This talk is about a shallow, greasy site on a response regulator transcription factor from Actinomycetes, and about a nanobody meant to cover it. The site's floor is mostly small, with several alanines and a few glycines. Beside that floor sit leucines and an isoleucine, and acidic side chains and a lysine are scattered among them. A binder has to fill the greasy parts without stranding charge there, and it has to come close where the target offers little more than a methyl group. Which side chains manage that?

Everything that follows, structures and binding effects alike, came out of a computer; none of it was measured.

Here was the target: MVAPRITAKLIEVALPHLAPPDAGAREGALSALTERERDVFLQVARGLTNSEIAQTLHLSESTVKAHFGRILVKLDLPSRVQAVILAYELGIVSPGS

And here was the starting nanobody, our first reference: QVQLQESGGGLVQAGGSLRLSCAASGTLFNVLNMGWYRQAPGKEREFVATIFSGGTLAYADSVKGRFTISRDNAKNTVYLQMNSLKPEDTAVYYCAVFLFSLRLRSYWGQGTQVTVSS

Computed backbone of the complex, before any changes:
């Protein structure tokens, strides 16, 4: 699955949420990220491409890629798919967006 | 499956120190994302500190500079060194393990009481 919006949609519909973790788990994950990394993380979870995120946040696409790479390392996530799953499970994004 | 056992809680005077320990065991006994959470009476459980499997540390603002999370990988044990304790730190402290695989899985200990008297 290459397209980010298709990936996010499949996660949203195919993986029903367990009871969401408490606000502490969300705070813990977000505390590892800089402000810019949090901005990028949110847009990735919404299914935007790196080009779309770059336009939205007024960054270069290479800068978006670098921020996302650091998010993966900081949160020990193996892929973009796992980052989207985590964002939904933490309640950072709502189903239907 | 992961089982967690906390220890090290107790009664301490304000300004004092405590060290909490949490030993992890079970069939998936690897380097894990491990953290500490706390719940005071009448409040929601809140984040305290996490050490991620890759070594990244995160702390709640209320404990930065006073609490230190660390891990002994050989023992699969996470520690929370709590210094300069305040009455506001009084809570049940829970150890937690998070797996961020296909879906979030969380494992929680039974908790250990920390009481800070003024």
């Amino acid at each position: 699955m290459v397209a980010p919006r298709i990936t996010a949609k499949l996660i949203e519909v195919a993986l029903p949420h367990l009871a969401p973790p408490d606000a502490g788990a969300r705070e813990g994950a977000l505390s590892a990220l800089t402000e810019r990394e949090r901005d990028v993380f949110l847009q990735v979870a919404r299914g935007l491409t790196n080009s779309e995120i770059a336009q939205t946040l007024h960054l270069s696409e290479s800068t978006v890629k670098a921020h996302f790479g650091r998010i993966l390392v900081k949160l020990d996530l193996p892929s973009r798919v796992q980052a989207v799953i985590l964002a939904y499970e933490l309640g950072i994004v709502s189903p239907g967006s | 499956q992961v089982q967690l056992q906390e220890s090290g809680g107790g009664l301490v005077q304000a300004g004092g120190s405590l060290r909490l320990s949490c030993a992890a065991s079970g069939t998936l006994f690897n380097v894990l994302n491990m953290g500490w959470y706390r719940q005071a009476p009448g409040k929601e459980r809140e984040f305290v500190a996490t050490i991620f499997s890759g070594g990244t540390l995160a702390y709640a603002d209320s404990v930065k500079g006073r609490f230190t999370i660390s891990r002994d990988n050989a023992k699969n044990t996470v520690y929370l060194q709590m210094n300069s304790l305040k009455p506001e730190d009084t809570a049940v402290y829970y150890c937690a393990v998070f797996l961020f695989s296909l879906r979030l899985r969380s494992y929680w200990g039974q908790g250990t009481q920390v009481t800070v008297s003024s």

Numbering runs straight along each chain, not by an antibody scheme. The starting design had no trustworthy predicted placement on the target, so at first we could not say what any of its residues touched.

## Candidate 1: R103K

This substitution sat in CDR3, the third binding loop. With the reference unplaced, R103 had no contacts we could rely on. Against the reference, the prediction was: worse. K103 gave no dependable placement either. Both side chains are positively charged, so loss of charge cannot be the explanation, and the contacts offered no other. R103 stayed.

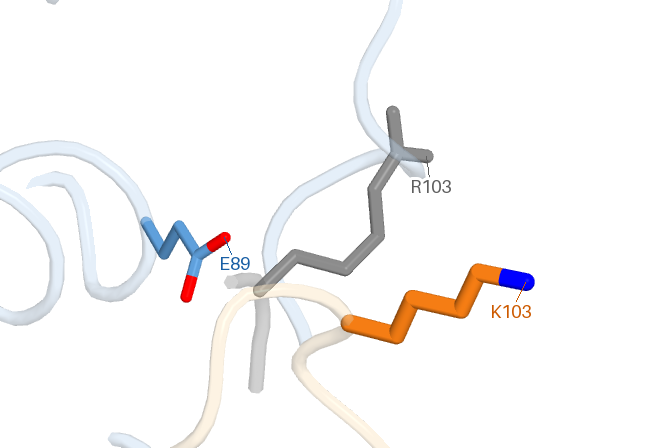
R103K near target residue E89, with the old side chain in gray, the new one in orange and the target in blue; the old binder is laid onto the new pose. Dashes in these pictures mark polar contacts in a single prediction; the text follows the consensus of the predictions, so the two can differ.

## Candidate 2: L99R

Also in CDR3, L99 was an apolar side chain with no reliable contacts on record. Given L99R, the variant was expected to fall short of the reference in binding the target. Its own placement remained unsettled. A plausible reading is that a long, charged arginine was a poor replacement for a greasy leucine in this loop. L99 was kept.

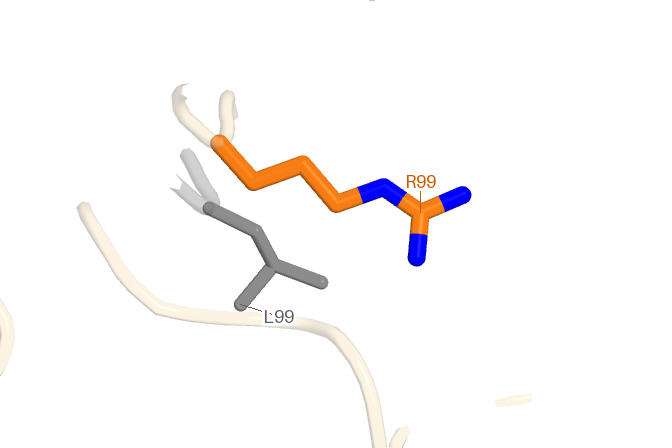
L99R in CDR3, with no target residue close enough to be drawn.

## Candidate 3: S53R

Here the substitution moved to CDR2, the second binding loop, where S53 was small and polar, its contacts unknown. Taken alone, S53R was predicted to bind the target less tightly than the reference. No trustworthy contacts appeared for R53. Arginine is far bulkier than serine, and that added size may have been hard to accommodate. The reference did not change.

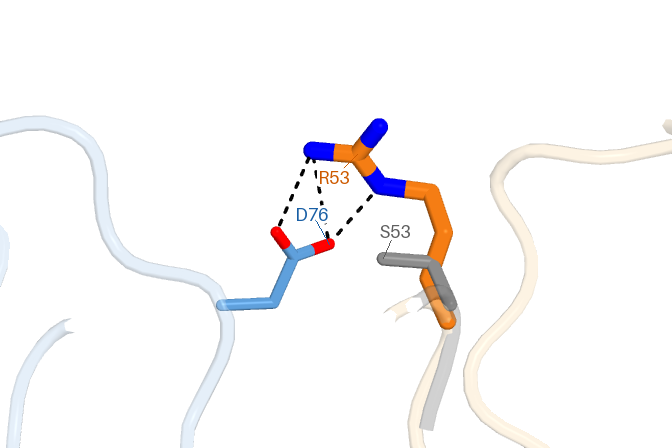
S53R in CDR2, drawn with target residue D76.

## Candidate 4: S101T

Back in CDR3, S101 became threonine, which keeps the hydroxyl and adds a methyl group. We had no dependable contacts for S101. Set beside the reference, the candidate was predicted to be worse. The new placement was no clearer than the old. Perhaps the extra bulk was unwelcome, but no contact was there to show it. S101 remained.

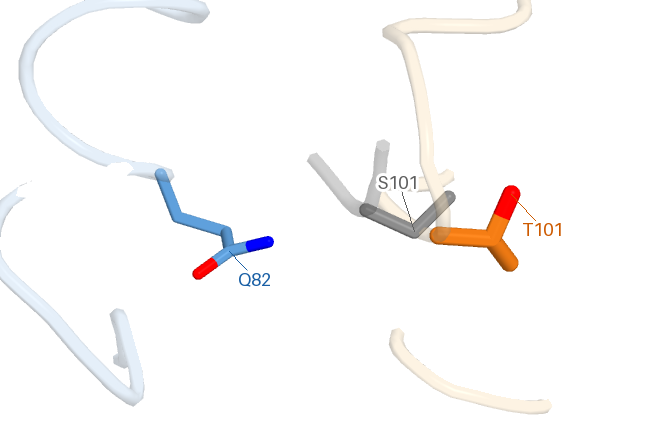
S101T in CDR3, drawn with target residue Q82.

## Candidate 5: F98L

F98 lay near the start of CDR3, and its partners were still unknown. The substitution kept the side chain apolar but removed its aromatic ring. With F98L in place, the variant was expected to bind the target less well than the reference. L98 had no reliable contacts. The likely loss was the ring itself, since greasiness was largely preserved. F98 stayed.

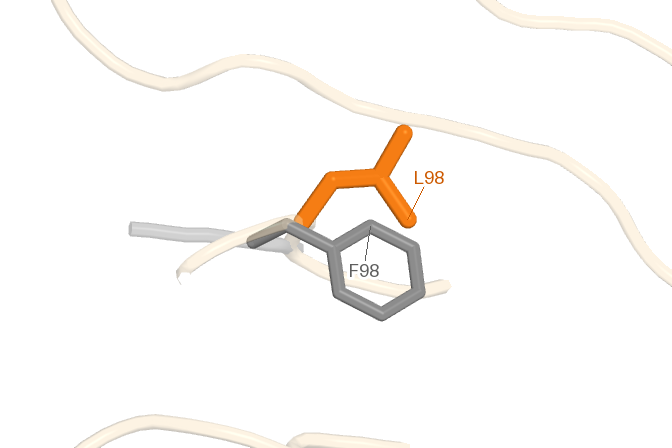
F98L in CDR3, with the old binder laid onto the new pose and no target residue close enough to be drawn.

## Candidate 6: F52W + F100M + L104I

Three substitutions came together: F52W in CDR2, and F100M and L104I in CDR3. None of the original residues had settled contacts. Taken together, they were predicted to bind the target less tightly than the reference. The new side chains had no dependable placement. All three swaps kept apolar character, so changes of size and shape are the natural suspects, but the blame cannot be divided. None was carried forward.

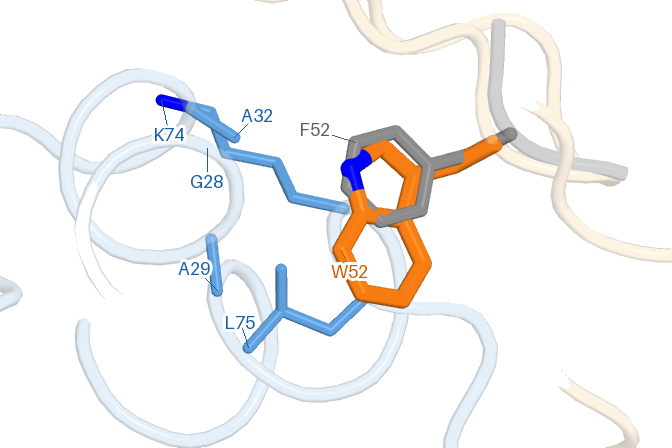
F52W, from the candidate F52W + F100M + L104I, drawn with target residues G28, A29, A32, K74 and L75.

## Candidate 7: F52L + T56S + L57I

All three substitutions fell in CDR2, at positions whose contacts were unresolved. Against the reference, the prediction was: equivalent. The placement stayed uncertain. Each swap was chemically mild, apolar for apolar or hydroxyl for hydroxyl, which may be why little changed, although opposing effects could also have cancelled. The reference stood, with F52, T56 and L57 intact.

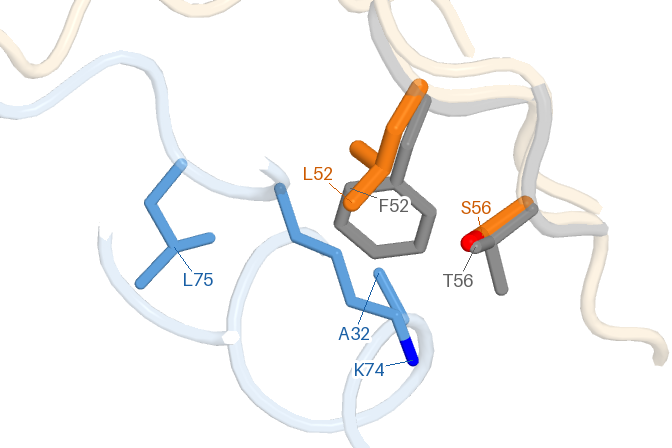
F52L and T56S, from the candidate F52L + T56S + L57I, drawn with target residues A32, K74 and L75, the old binder laid onto the new pose.

## Candidate 8: F52L + S101L + L102G

This candidate joined F52L in CDR2 to S101L and L102G in CDR3. Again, the old residues had no contacts we could trust. Given these three, the variant was expected to fall short of the reference in binding the target. No reliable new contacts emerged. S101L traded a small polar group for a larger greasy one, a possible cause, but this candidate alone could not separate the three. All were dropped.

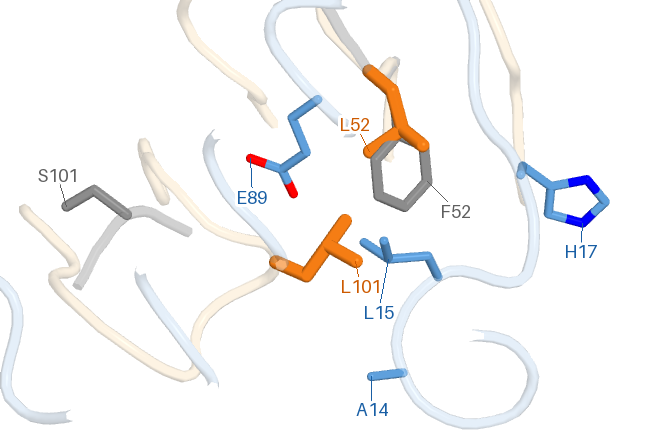
F52L and S101L, from the candidate F52L + S101L + L102G, drawn with target residues A14, L15, H17 and E89, the old binder laid onto the new pose.

## Candidate 9: F98Y

Position 98 came up again, this time with the ring kept and a hydroxyl added. F98 still had no settled partners. Taken alone, F98Y was predicted to bind the target less tightly than the reference. Y98 was not reliably placed. Since the aromatic ring was retained, the added polar group is the likely problem. F98 stayed once more.

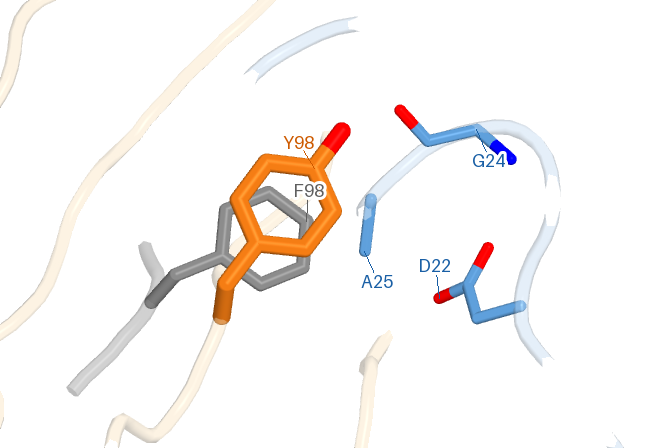
F98Y in CDR3, drawn with target residues D22, G24 and A25.

## Candidate 10: N33L + S53A + T56S

N33L was in CDR1, the first binding loop; S53A and T56S were in CDR2. The originals were all polar, and their contacts were unknown. Against the reference, the prediction was: far better.

Now there was a pose to read with confidence. L33 lay against the target's G28 and A29, A53 rested on D76, and S56 made only light contact with A32 and K74. A greasy leucine suits a surface of glycine and alanine, so N33L probably helped, but the three were never separated. All three were carried forward into a new reference.

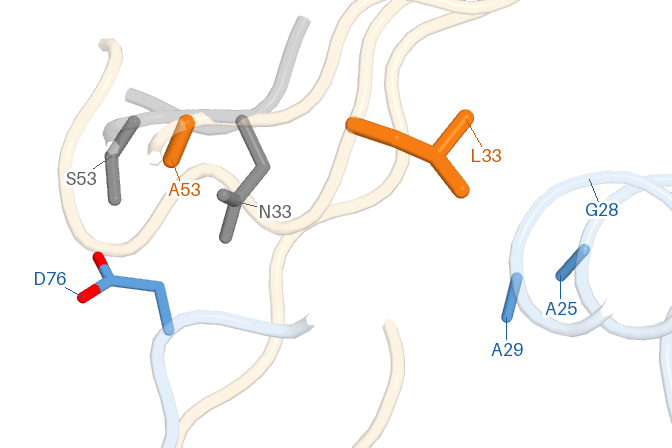
N33L and S53A, from the candidate N33L + S53A + T56S, drawn with target residues A25, G28, A29 and D76.

## Candidate 11: L32Y

In the new reference, L32 of CDR1 nestled against the target's L75 and L86. The substitution put a tyrosine there. Given L32Y, the variant was expected to fall far short of the reference in binding the target. The dependable placement was gone, so Y32 had no contacts to report. Tyrosine is larger and carries a hydroxyl, a likely mismatch beside two leucines. L32 was retained.

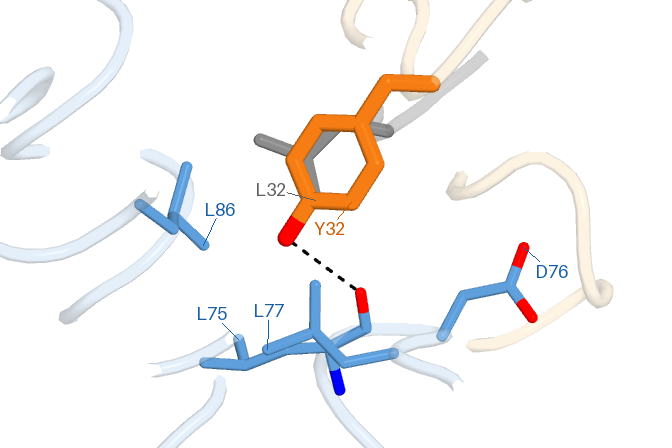
L32Y in CDR1, drawn with target residues L75, D76, L77 and L86.

## Candidate 12: L102G

L102, in CDR3, only grazed the target's Q82, I85 and E89. Glycine removed its side chain altogether. Taken alone, L102G was predicted to bind the target more tightly than the reference.

G102 kept the same light contacts. Elsewhere, the binder's F47 lost its contact with E27, and A53 lost its contact with D76. Those changes do not explain the gain; at most, they suggest that the leucine side chain had been contributing little. G102 joined the reference.

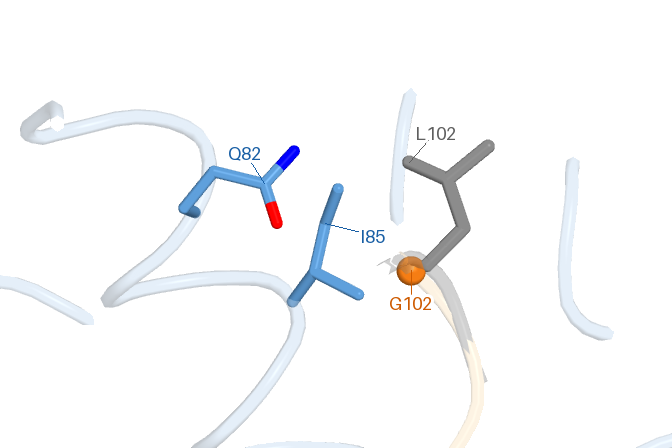
L102G in CDR3, drawn with target residues Q82 and I85.

## Candidate 13: L33I + A58V + F98W

Three contact residues changed at once. L33 had covered G28 and A29, A58 had sat on S31 and A32, and F98 had packed against D22, G24 and A25. Against the reference, the prediction was: far worse. No trustworthy placement survived for any of the three new side chains. All of them remained apolar, so shape or size is the likelier trouble, but the group could not say whose. The reference was unchanged.

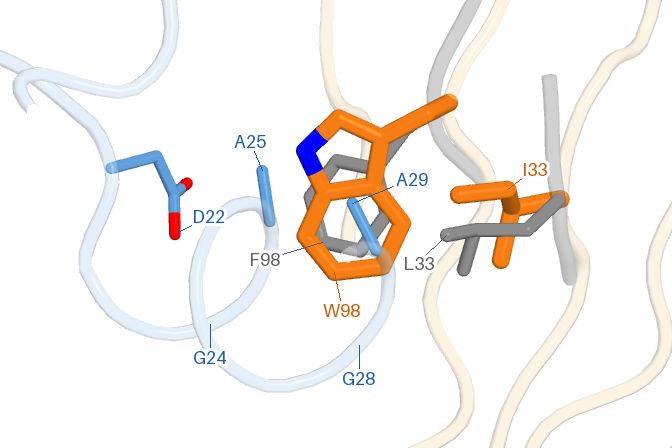
F98W and L33I, from the candidate L33I + A58V + F98W, laid onto the earlier pose and drawn with target residues D22, G24, A25, G28 and A29.

## Candidate 14: F98W

This was one member of that trio by itself, again replacing the phenylalanine that lay on D22, G24 and A25. With F98W alone, the variant was expected to bind the target far less well than the reference. The placement was lost again. So this substitution was enough by itself to spoil the prediction, while L33I and A58V remained unjudged. Tryptophan is larger than phenylalanine, and the space at this spot was probably too tight for it. F98 stayed.

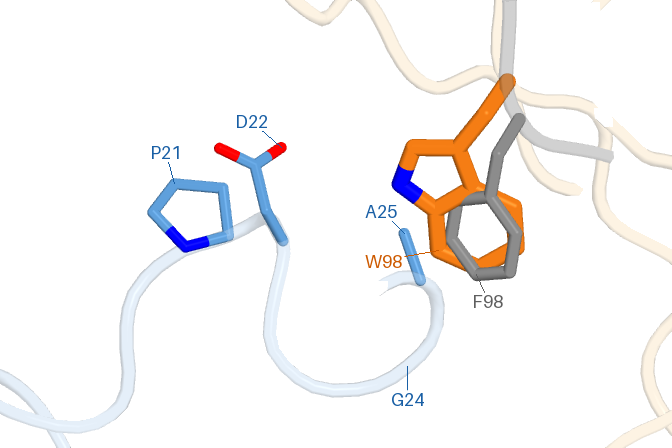
F98W in CDR3, drawn with target residues P21, D22, G24 and A25.

## Candidate 15: F52L

F52 of CDR2 had been resting on the target's A29, A32 and L75. Taken alone, F52L was predicted to bind the target more tightly than the reference.

L52 settled on A32, K74 and L75. Around it, F47 regained E27, L104 reached A25, and G54 formed a backbone-to-backbone hydrogen bond with K74, while T50 gave up a hydrogen bond to S31. The smaller leucine may simply have fitted better beside these residues. L52 entered the reference.

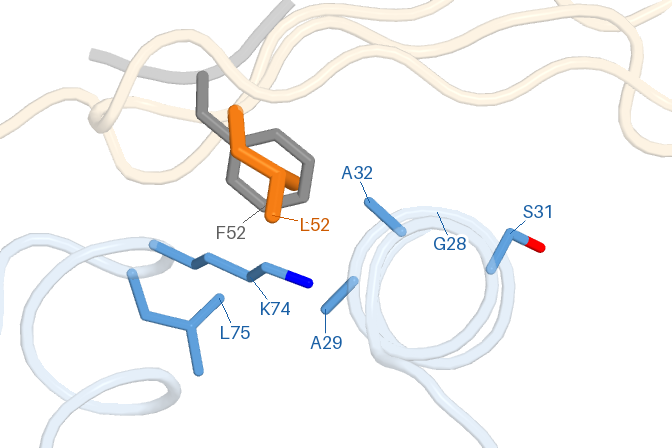
F52L in CDR2, drawn with target residues G28, A29, S31, A32, K74 and L75.

## Candidate 16: S106G

S106, late in CDR3, held a hydrogen bond to the target's D22 and packed against it. Glycine took that side chain away. Against the reference, the prediction was: equivalent. G106 kept no steady contact, and the binder's W108 also lost its packing on G24. The hydrogen bond to D22 therefore seemed to add little to the predicted binding. S106 stayed in the reference.

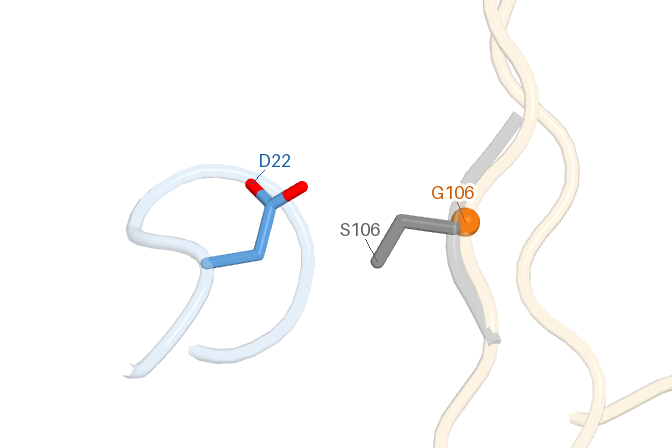
S106G in CDR3, drawn with target residue D22.

## Candidate 17: L52I + A58R + L104I

L52 lay on A32, K74 and L75, and A58 on S31 and A32. L104 packed on A25 and E89, and its backbone made a hydrogen bond to E89. Given all three substitutions, the variant was expected to fall far short of the reference in binding the target. The confident placement vanished. A58R put a long, charged side chain where a methyl group had been, making it a reasonable suspect, though not an isolated one. None was kept.

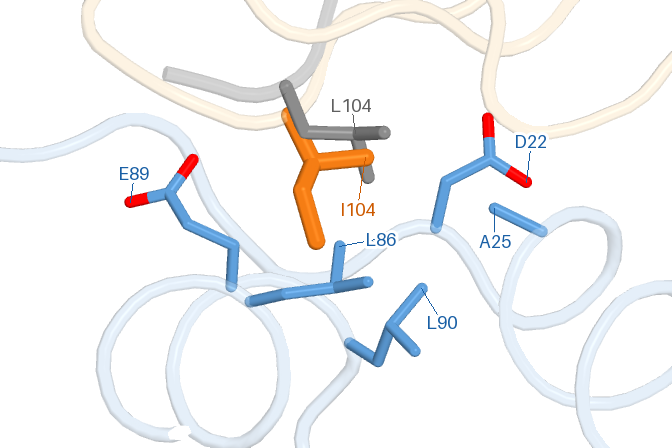
L104I, from the candidate L52I + A58R + L104I, laid onto the earlier pose and drawn with target residues D22, A25, L86, E89 and L90.

## Candidate 18: L52D

Position 52 returned with a single substitution, aspartate for the leucine on A32, K74 and L75. Taken alone, L52D was predicted to bind the target far less tightly than the reference. No dependable contacts remained. A negative charge beside A32 and L75 was probably costly, and the nearby positive K74 evidently did not make up for it. L52 stayed.

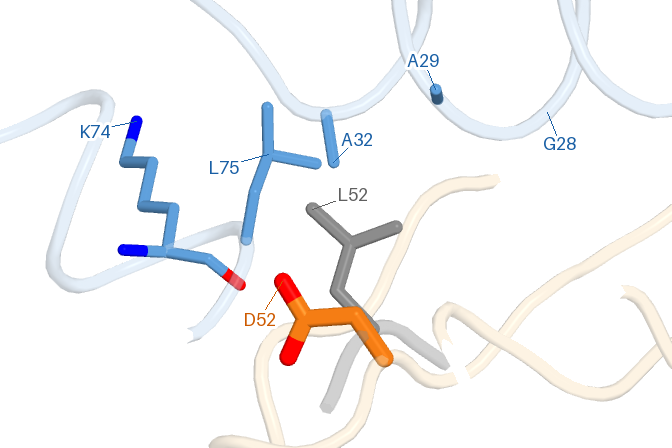
L52D in CDR2, laid onto the earlier pose and drawn with target residues G28, A29, A32, K74 and L75.

## What this target wants from a binder

The best design overall was the reference set by F52L, which also carried N33L, S53A, T56S and L102G. It was predicted to bind far better than the start, with a confident modelled pose: QVQLQESGGGLVQAGGSLRLSCAASGTLFNVLLMGWYRQAPGKEREFVATILAGGSLAYADSVKGRFTISRDNAKNTVYLQMNSLKPEDTAVYYCAVFLFSGRLRSYWGQGTQVTVSS

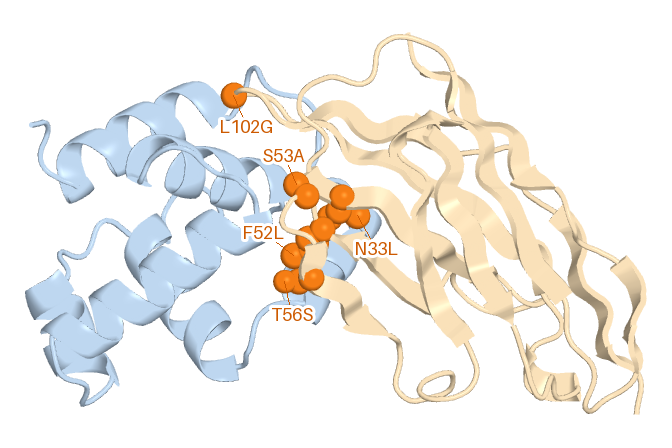
The whole final complex, with the target in pale blue, the binder in pale orange, and the side chains that differ from the start as orange spheres.

The predictions favored a greasy, closely fitted core. At position 32, leucine met L75 and L86, and tyrosine was strongly disfavored. At 33, leucine covered G28 and A29, though its benefit was never separated from S53A and T56S. At 52, leucine was preferred to phenylalanine once the pose had settled, and aspartate was strongly disfavored; tryptophan and isoleucine appeared only in losing groups.

Position 98 gave the most consistent lesson. Phenylalanine beside D22, G24 and A25 outdid leucine, tyrosine and tryptophan, so the predictions favored an aromatic ring with neither a hydroxyl nor extra bulk. F100, against L77, Q82, I85 and L86, and L104, against A25 and E89, also belonged to the modelled core, but their replacements were tested only in company.

Small residues mattered too. A58 fitted against S31 and A32, and its larger replacements failed only as parts of groups. Glycine was favored at 102 in the placed design, for reasons the contacts left open. At the edge, S106 could lose its hydrogen bond to D22 at no predicted cost.

For the next binder, then, the predictions favor apolar side chains of the right size over the alanines and leucines, and small residues where the surfaces come close. They advise against charge at position 52 and against oversized or polar rings at 98. Whether any of these designs truly binds is still unknown.